Designing a minibinder against the mRNA interferase MazF3

The binder covered a mixed surface on MazF3, an mRNA interferase from Actinomycetes. A target helix and the loop after it presented aliphatic side chains, a tyrosine and two tryptophans, while neighboring loops added charged and polar groups.

Target sequence: MREVCLARLDKTRPVVILTRAAAREAMTKVTVAPITSTVKGLSSEVPVGPAEGLDHACAISLDNVLTIPSSRLGRTLGLLSPAQEKALARAIVLAYDWSEWDPLDLGRVSSRDRIG

The starting design was a helical minibinder of 63 residues: SKEELIKELRKLIKKYFDDDQEEKFKILEKASEKQLEIILKVVKKSKNPAKMIILAIILLDMQ

Predicted starting complex, target first:
Amino acid sequence: MREVCLARLDKTRPVVILTRAAAREAMTKVTVAPITSTVKGLSSEVPVGPAEGLDHACAISLDNVLTIPSSRLGRTLGLLSPAQEKALARAIVLAYDWSEWDPLDLGRVSSRDRIG
Amino acid sequence: SKEELIKELRKLIKKYFDDDQEEKFKILEKASEKQLEIILKVVKKSKNPAKMIILAIILLDMQ
């Protein structure tokens, strides 16, 4: 499951680490999505809150993904649920207009060869 | 062909990224030919090709 942690951006903010943990050991940079308490209700947002280690109801903003040095990552606050993991892929598709991308193939059990 | 699409995407990854190329190449191997076509289309049309490549890698890694 993907981690919610603190990260040093323009200031210290909560983020979701989109880069897999195994890949992070091989990589110098990681991609994150910021978490905001200003929930707009957008299809590019994924709800998060106290179950993931946050003080209140918040949203992961897929409109604002960014890549940072892995050294900028701080304390882990929690983990996403399986449902939240599935919602991330859909939110990315909608935020960046990947309309031909089939979000059903982004399910956990969709196997490596189902699409090809 | 899938091989030609992977070759083209690897060239784009080398153009836009100095770091972590091999991890991106590994994840590209998960993609179907159709997914590779979509990724190339999005990357080539975008004003921010590097960001689109990163998003493609994340989407492939989620499946």

All structures and binding outcomes here were predicted by computer, and none was measured. Each trial edited the template, meaning the best design so far, and was compared with it.

1. D19S and K51F came together. Binder Asp19 had hydrogen-bonded to target Thr28 and formed a salt bridge with Lys29, while binder Lys51 lay against target Val65 and Tyr96. The pair was predicted to make the binder neither tighter nor looser. Ser19 held no lasting contact and Phe51 kept the lysine's partners, suggesting that the lost polar links mattered little, unless the ring compensated.

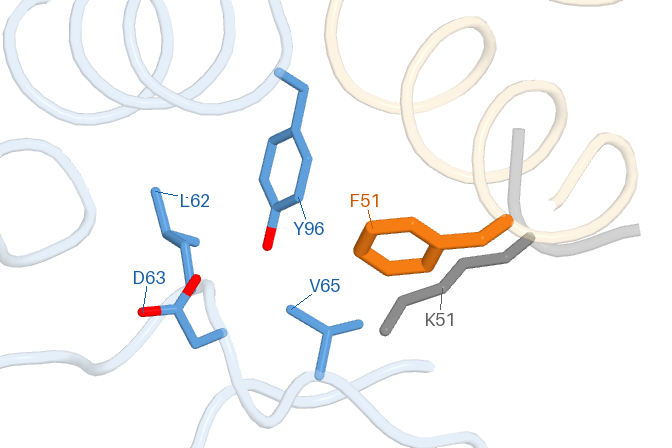
K51F near target Val65 and Tyr96, with the old side chain gray, the new one orange and target residues blue. The close-ups each come from a single predicted structure, whose polar contacts are dashed; a bond that most other predictions lack is treated as absent in the text.

2. Q21N shortened a glutamine in binder helix 2 that had no regular target partner. The variant was modelled to bind about as strongly as the template. Asn21 hydrogen-bonded to the backbone of target Ala26, but binder Asp19 and Asp20 lost bonds to target Thr28, perhaps cancelling the gain.

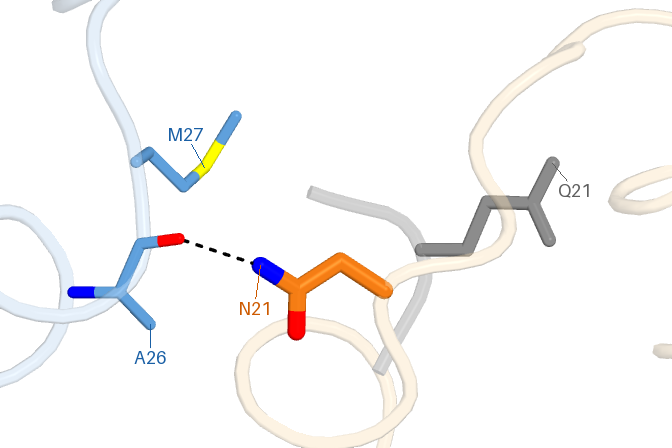
Q21N beside target Ala26 and Met27.

3. K30E reversed a binder charge near target Arg20, and Q35A trimmed a side chain resting on target Trp101. In the prediction, the change seemed to do nothing. The binder shifted, and its Ala35 met target Trp101 and Leu106. Lost contacts at target Met27 and Thr28 may have offset any relief of charge repulsion.

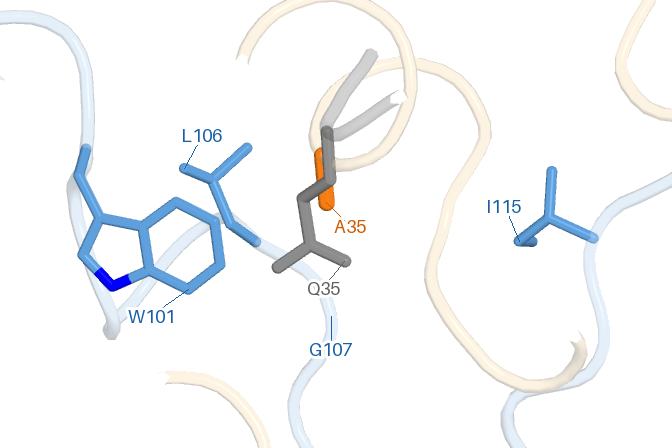
Q35A with target Trp101 and Leu106.

4. M62L replaced a methionine in binder helix 4 that nestled against target Arg2, Leu88 and Ala89. The predicted affinity improved, and this variant became the template. Leu62 touched the same residues, so contacts alone did not explain the gain. A branched, less flexible side chain may have fitted the site at a lower cost in motion.

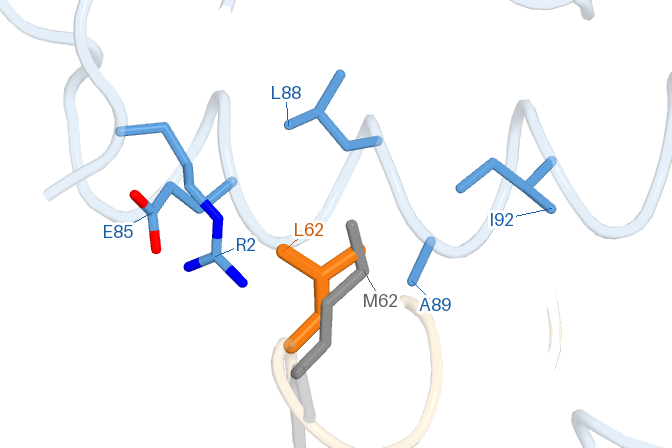
M62L among target Arg2, Leu88 and Ala89.

5. Q21N was tried on the new template, where binder Gln21 still had no stable partner. The variant was expected to bind about equally well. This time Asn21 found no partner either, consistent with a peripheral position.

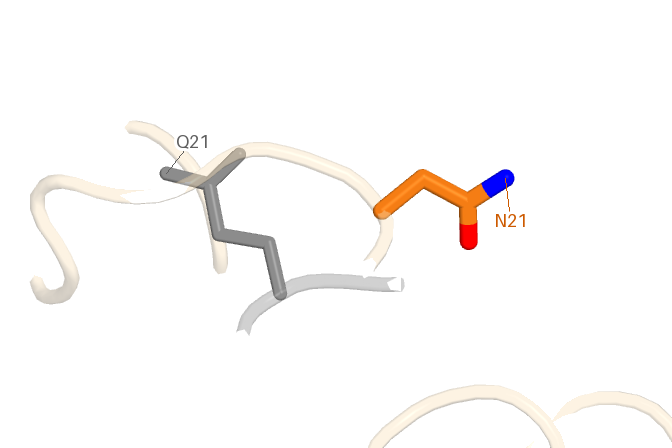
Q21N, with the old binder laid onto the new pose.

6. D20E lengthened a binder aspartate touching target Met27, and I58V shortened an isoleucine against target Leu18 and Thr31. Together they were predicted to make a looser binder. Glu20 hydrogen-bonded to target Thr28, while Val58 kept target Leu18 and traded Thr31 for Ile92. Valine may have filled the space less well, though either edit could have been responsible.

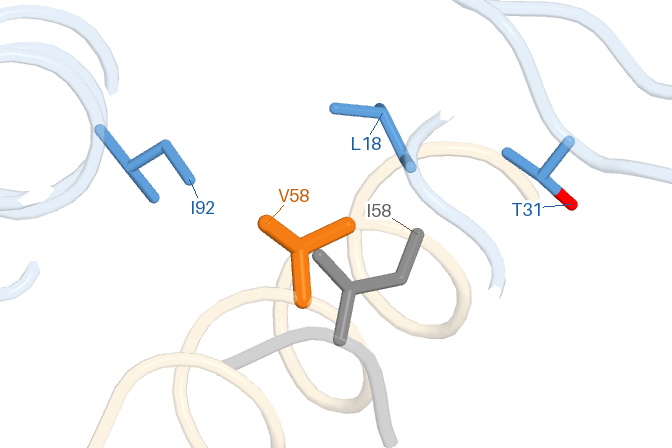
I58V with target Leu18, Thr31 and Ile92.

7. K24D and A56K changed a binder lysine that grazed target Met27 and an alanine set against target Trp98. This binder was computed to bind far more weakly than the template. It could not be placed reliably, leaving its contacts unknown. A long, charged lysine plausibly crowded the tryptophan, but the charge reversal could also have contributed.

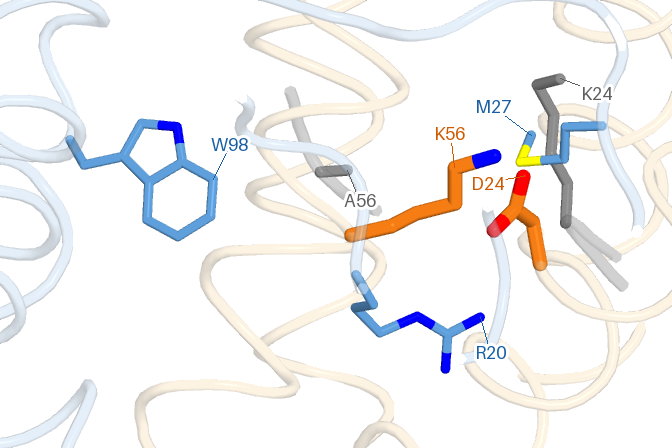
K24D and A56K with target Arg20, Met27 and Trp98.

8. S32T added a methyl group to a binder loop residue with no lasting target contact. The change seemed to do nothing to predicted binding. Thr32 also stayed out of the interface, which probably explained the tolerance.

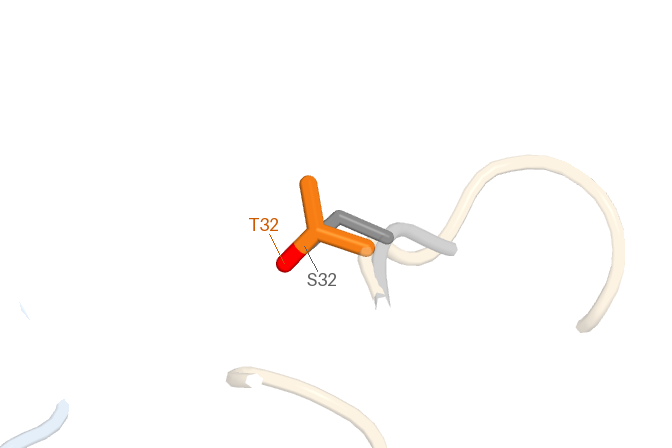
The S32T edit in close-up.

9. I38K and V42A altered binder helix 3, where Ile38 had leaned on target Glu100 and Trp101, and binder Val42 on target Trp98. The computed affinity declined sharply. Both new residues kept those partners, and Lys38 added target Pro103 and a hydrogen bond to the Glu100 backbone. However, binder Gln35 and Ile39 lost tryptophan contacts, suggesting poorer cover of the aromatic patch.

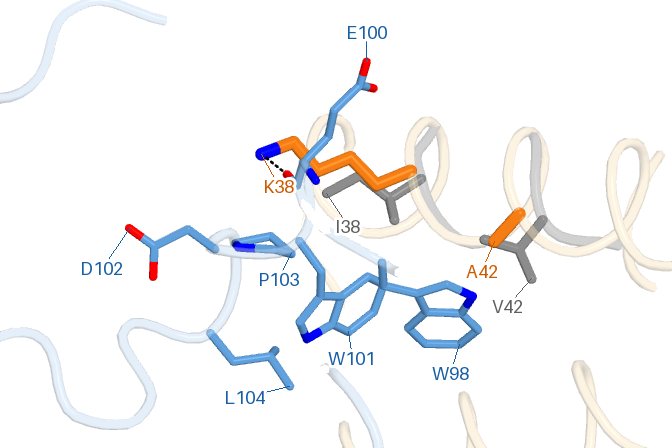
I38K and V42A near target Trp98, Glu100, Trp101 and Pro103.

10. L62A cut back the binder leucine lying against target Arg2, Leu88 and Ala89. The variant was predicted to bind far worse. Ala62 only brushed target Ala89. Because this edit came alone, it argued strongly that the site needed nonpolar bulk.

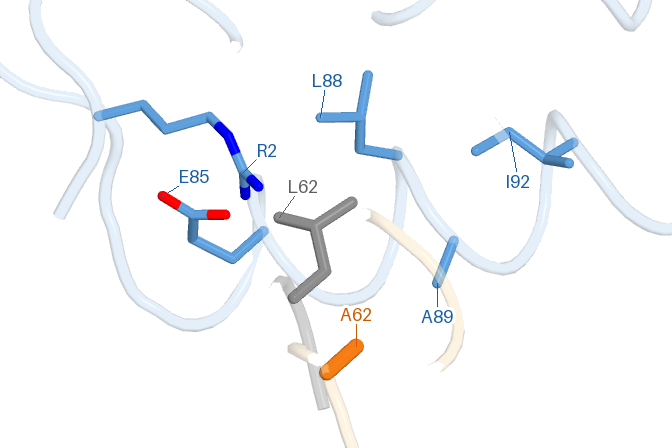
L62A among target Arg2, Leu88 and Ala89.

11. K41H replaced the binder lysine that formed a salt bridge with target Glu100. By the prediction, it left the binder neither tighter nor looser. His41 made no persistent contact, so the bridge was probably worth little, as is common when water competes for both charges.

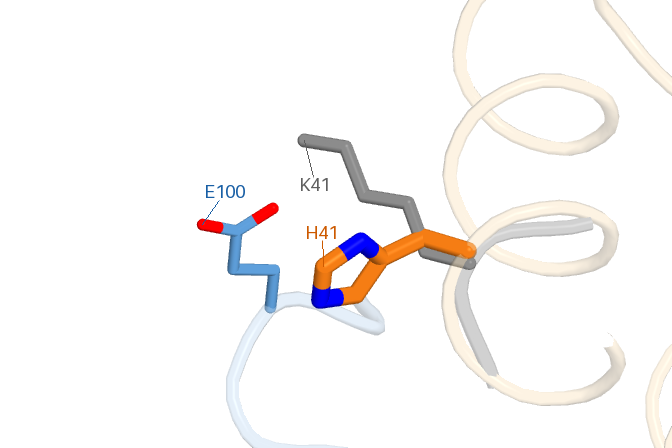
K41H beside target Glu100.

12. K34R changed a binder lysine with no regular partner, while I58W put a large ring where isoleucine had met target Leu18 and Thr31. This binder was modelled to bind far more weakly, and no dependable arrangement of the complex emerged. Tryptophan may have been too bulky, although its effect was not isolated.

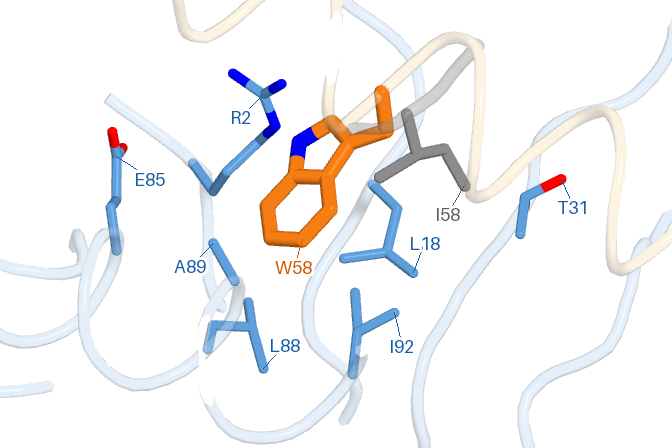
I58W with target Leu18, Thr31, Leu88 and Ile92.

13. D20T and I38R replaced binder Asp20, which touched target Met27, and binder Ile38, which touched target Glu100 and Trp101. The change seemed to hurt predicted binding. Thr20 lost touch with the target, while Arg38 kept its partners and hydrogen-bonded to the Glu100 backbone. As with lysine, that bond may have been poor compensation for losing a nonpolar side chain, though D20T could have shared the blame.

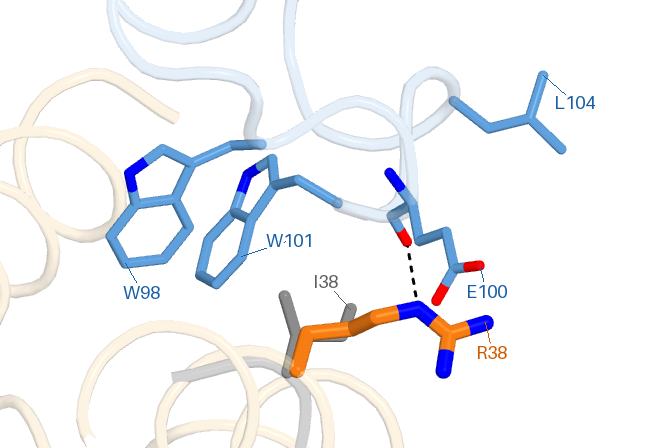
I38R near target Trp98, Glu100 and Trp101.

14. K24Q neutralized the binder lysine that skimmed target Met27, and A56G removed the methyl group against target Trp98. The predicted affinity improved, and both edits joined M62L in the template. Gln24 settled onto Met27, Gly56 made only glancing tryptophan contacts, and binder Ile38 and Leu62 reached target Trp98 and Glu85, respectively. The helices may have seated more closely, but neither edit could be credited alone.

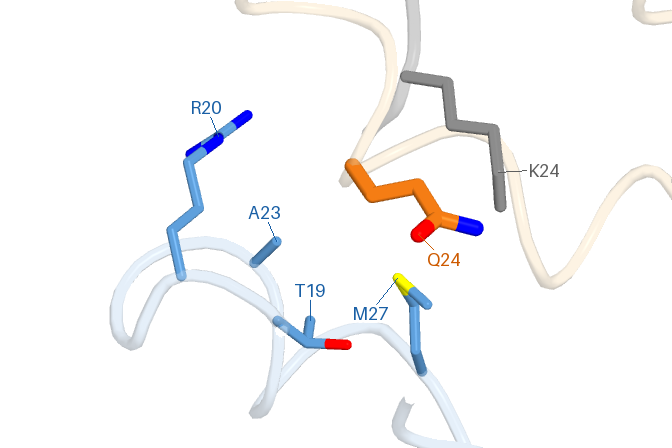
K24Q near target Arg20, Ala23 and Met27, with the old binder laid onto the new pose.

15. I38G removed a binder side chain that now spanned target Trp98, Glu100 and Trp101. The variant was expected to bind worse. Gly38 scarcely reached Trp98, so lost packing was the likely cause, perhaps along with a less stable helix.

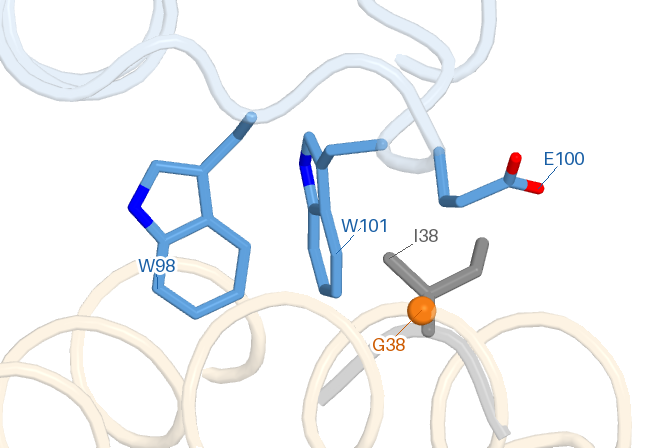
I38G with target Trp98, Glu100 and Trp101.

16. E23R and K51R introduced two arginines. Binder Glu23 had lain against target Ala23, Ala26 and Met27, with a backbone hydrogen bond to Arg20. Binder Lys51 had touched target Val65 and Tyr96 and bonded to the Asp63 backbone. The pair was predicted to make a much looser binder. Arg23 only grazed the alanines, and Arg51 lost Val65 while keeping its other partners. Poorer fit at either site could have explained the decline.

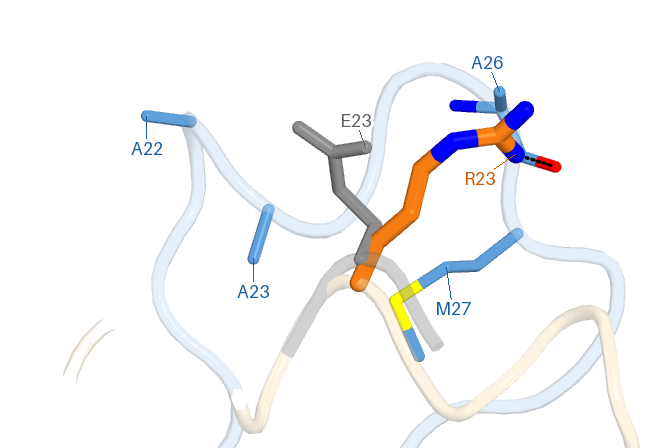
E23R beside target Ala22, Ala23, Ala26 and Met27.

The best design came from trial 14 and carried K24Q, A56G and M62L. It had a confidently modelled interface and was predicted to bind far better than the starting design.

Final sequence: SKEELIKELRKLIKKYFDDDQEEQFKILEKASEKQLEIILKVVKKSKNPAKMIILGIILLDLQ

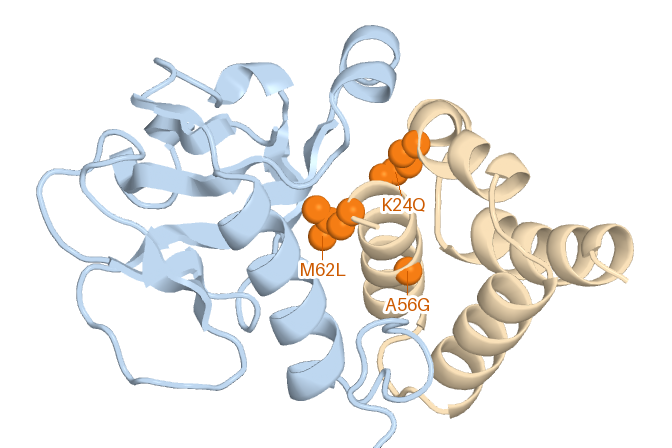
The final complex, with the target pale blue, the binder pale orange and side chains that differ from the start as orange spheres.

The predictions favored a nonpolar face built from binder helices 3 and 4. Binder Ile38, Ile39, Val42, Met52, Leu55, Leu59 and Leu60 covered the target patch around Ile92, Tyr96, Trp98 and Trp101. The clearest preferences were for leucine over methionine or alanine at binder position 62, and isoleucine over glycine at 38. Paired edits pointed more tentatively to isoleucine at binder position 58, a tiny residue at 56, and neutral glutamine at 24, with Glu23 and Lys51 retained.

The predictions disfavored shrinking the binder's side chains at 38 or 62. Also suspect, though never tested alone, were positive charge at 38 or 56, a large ring at 58, and arginine at 23 or 51. Binder positions 21, 32 and 41 tolerated the substitutions tried, suggesting that snug nonpolar packing mattered more to this target than polar links at the rim.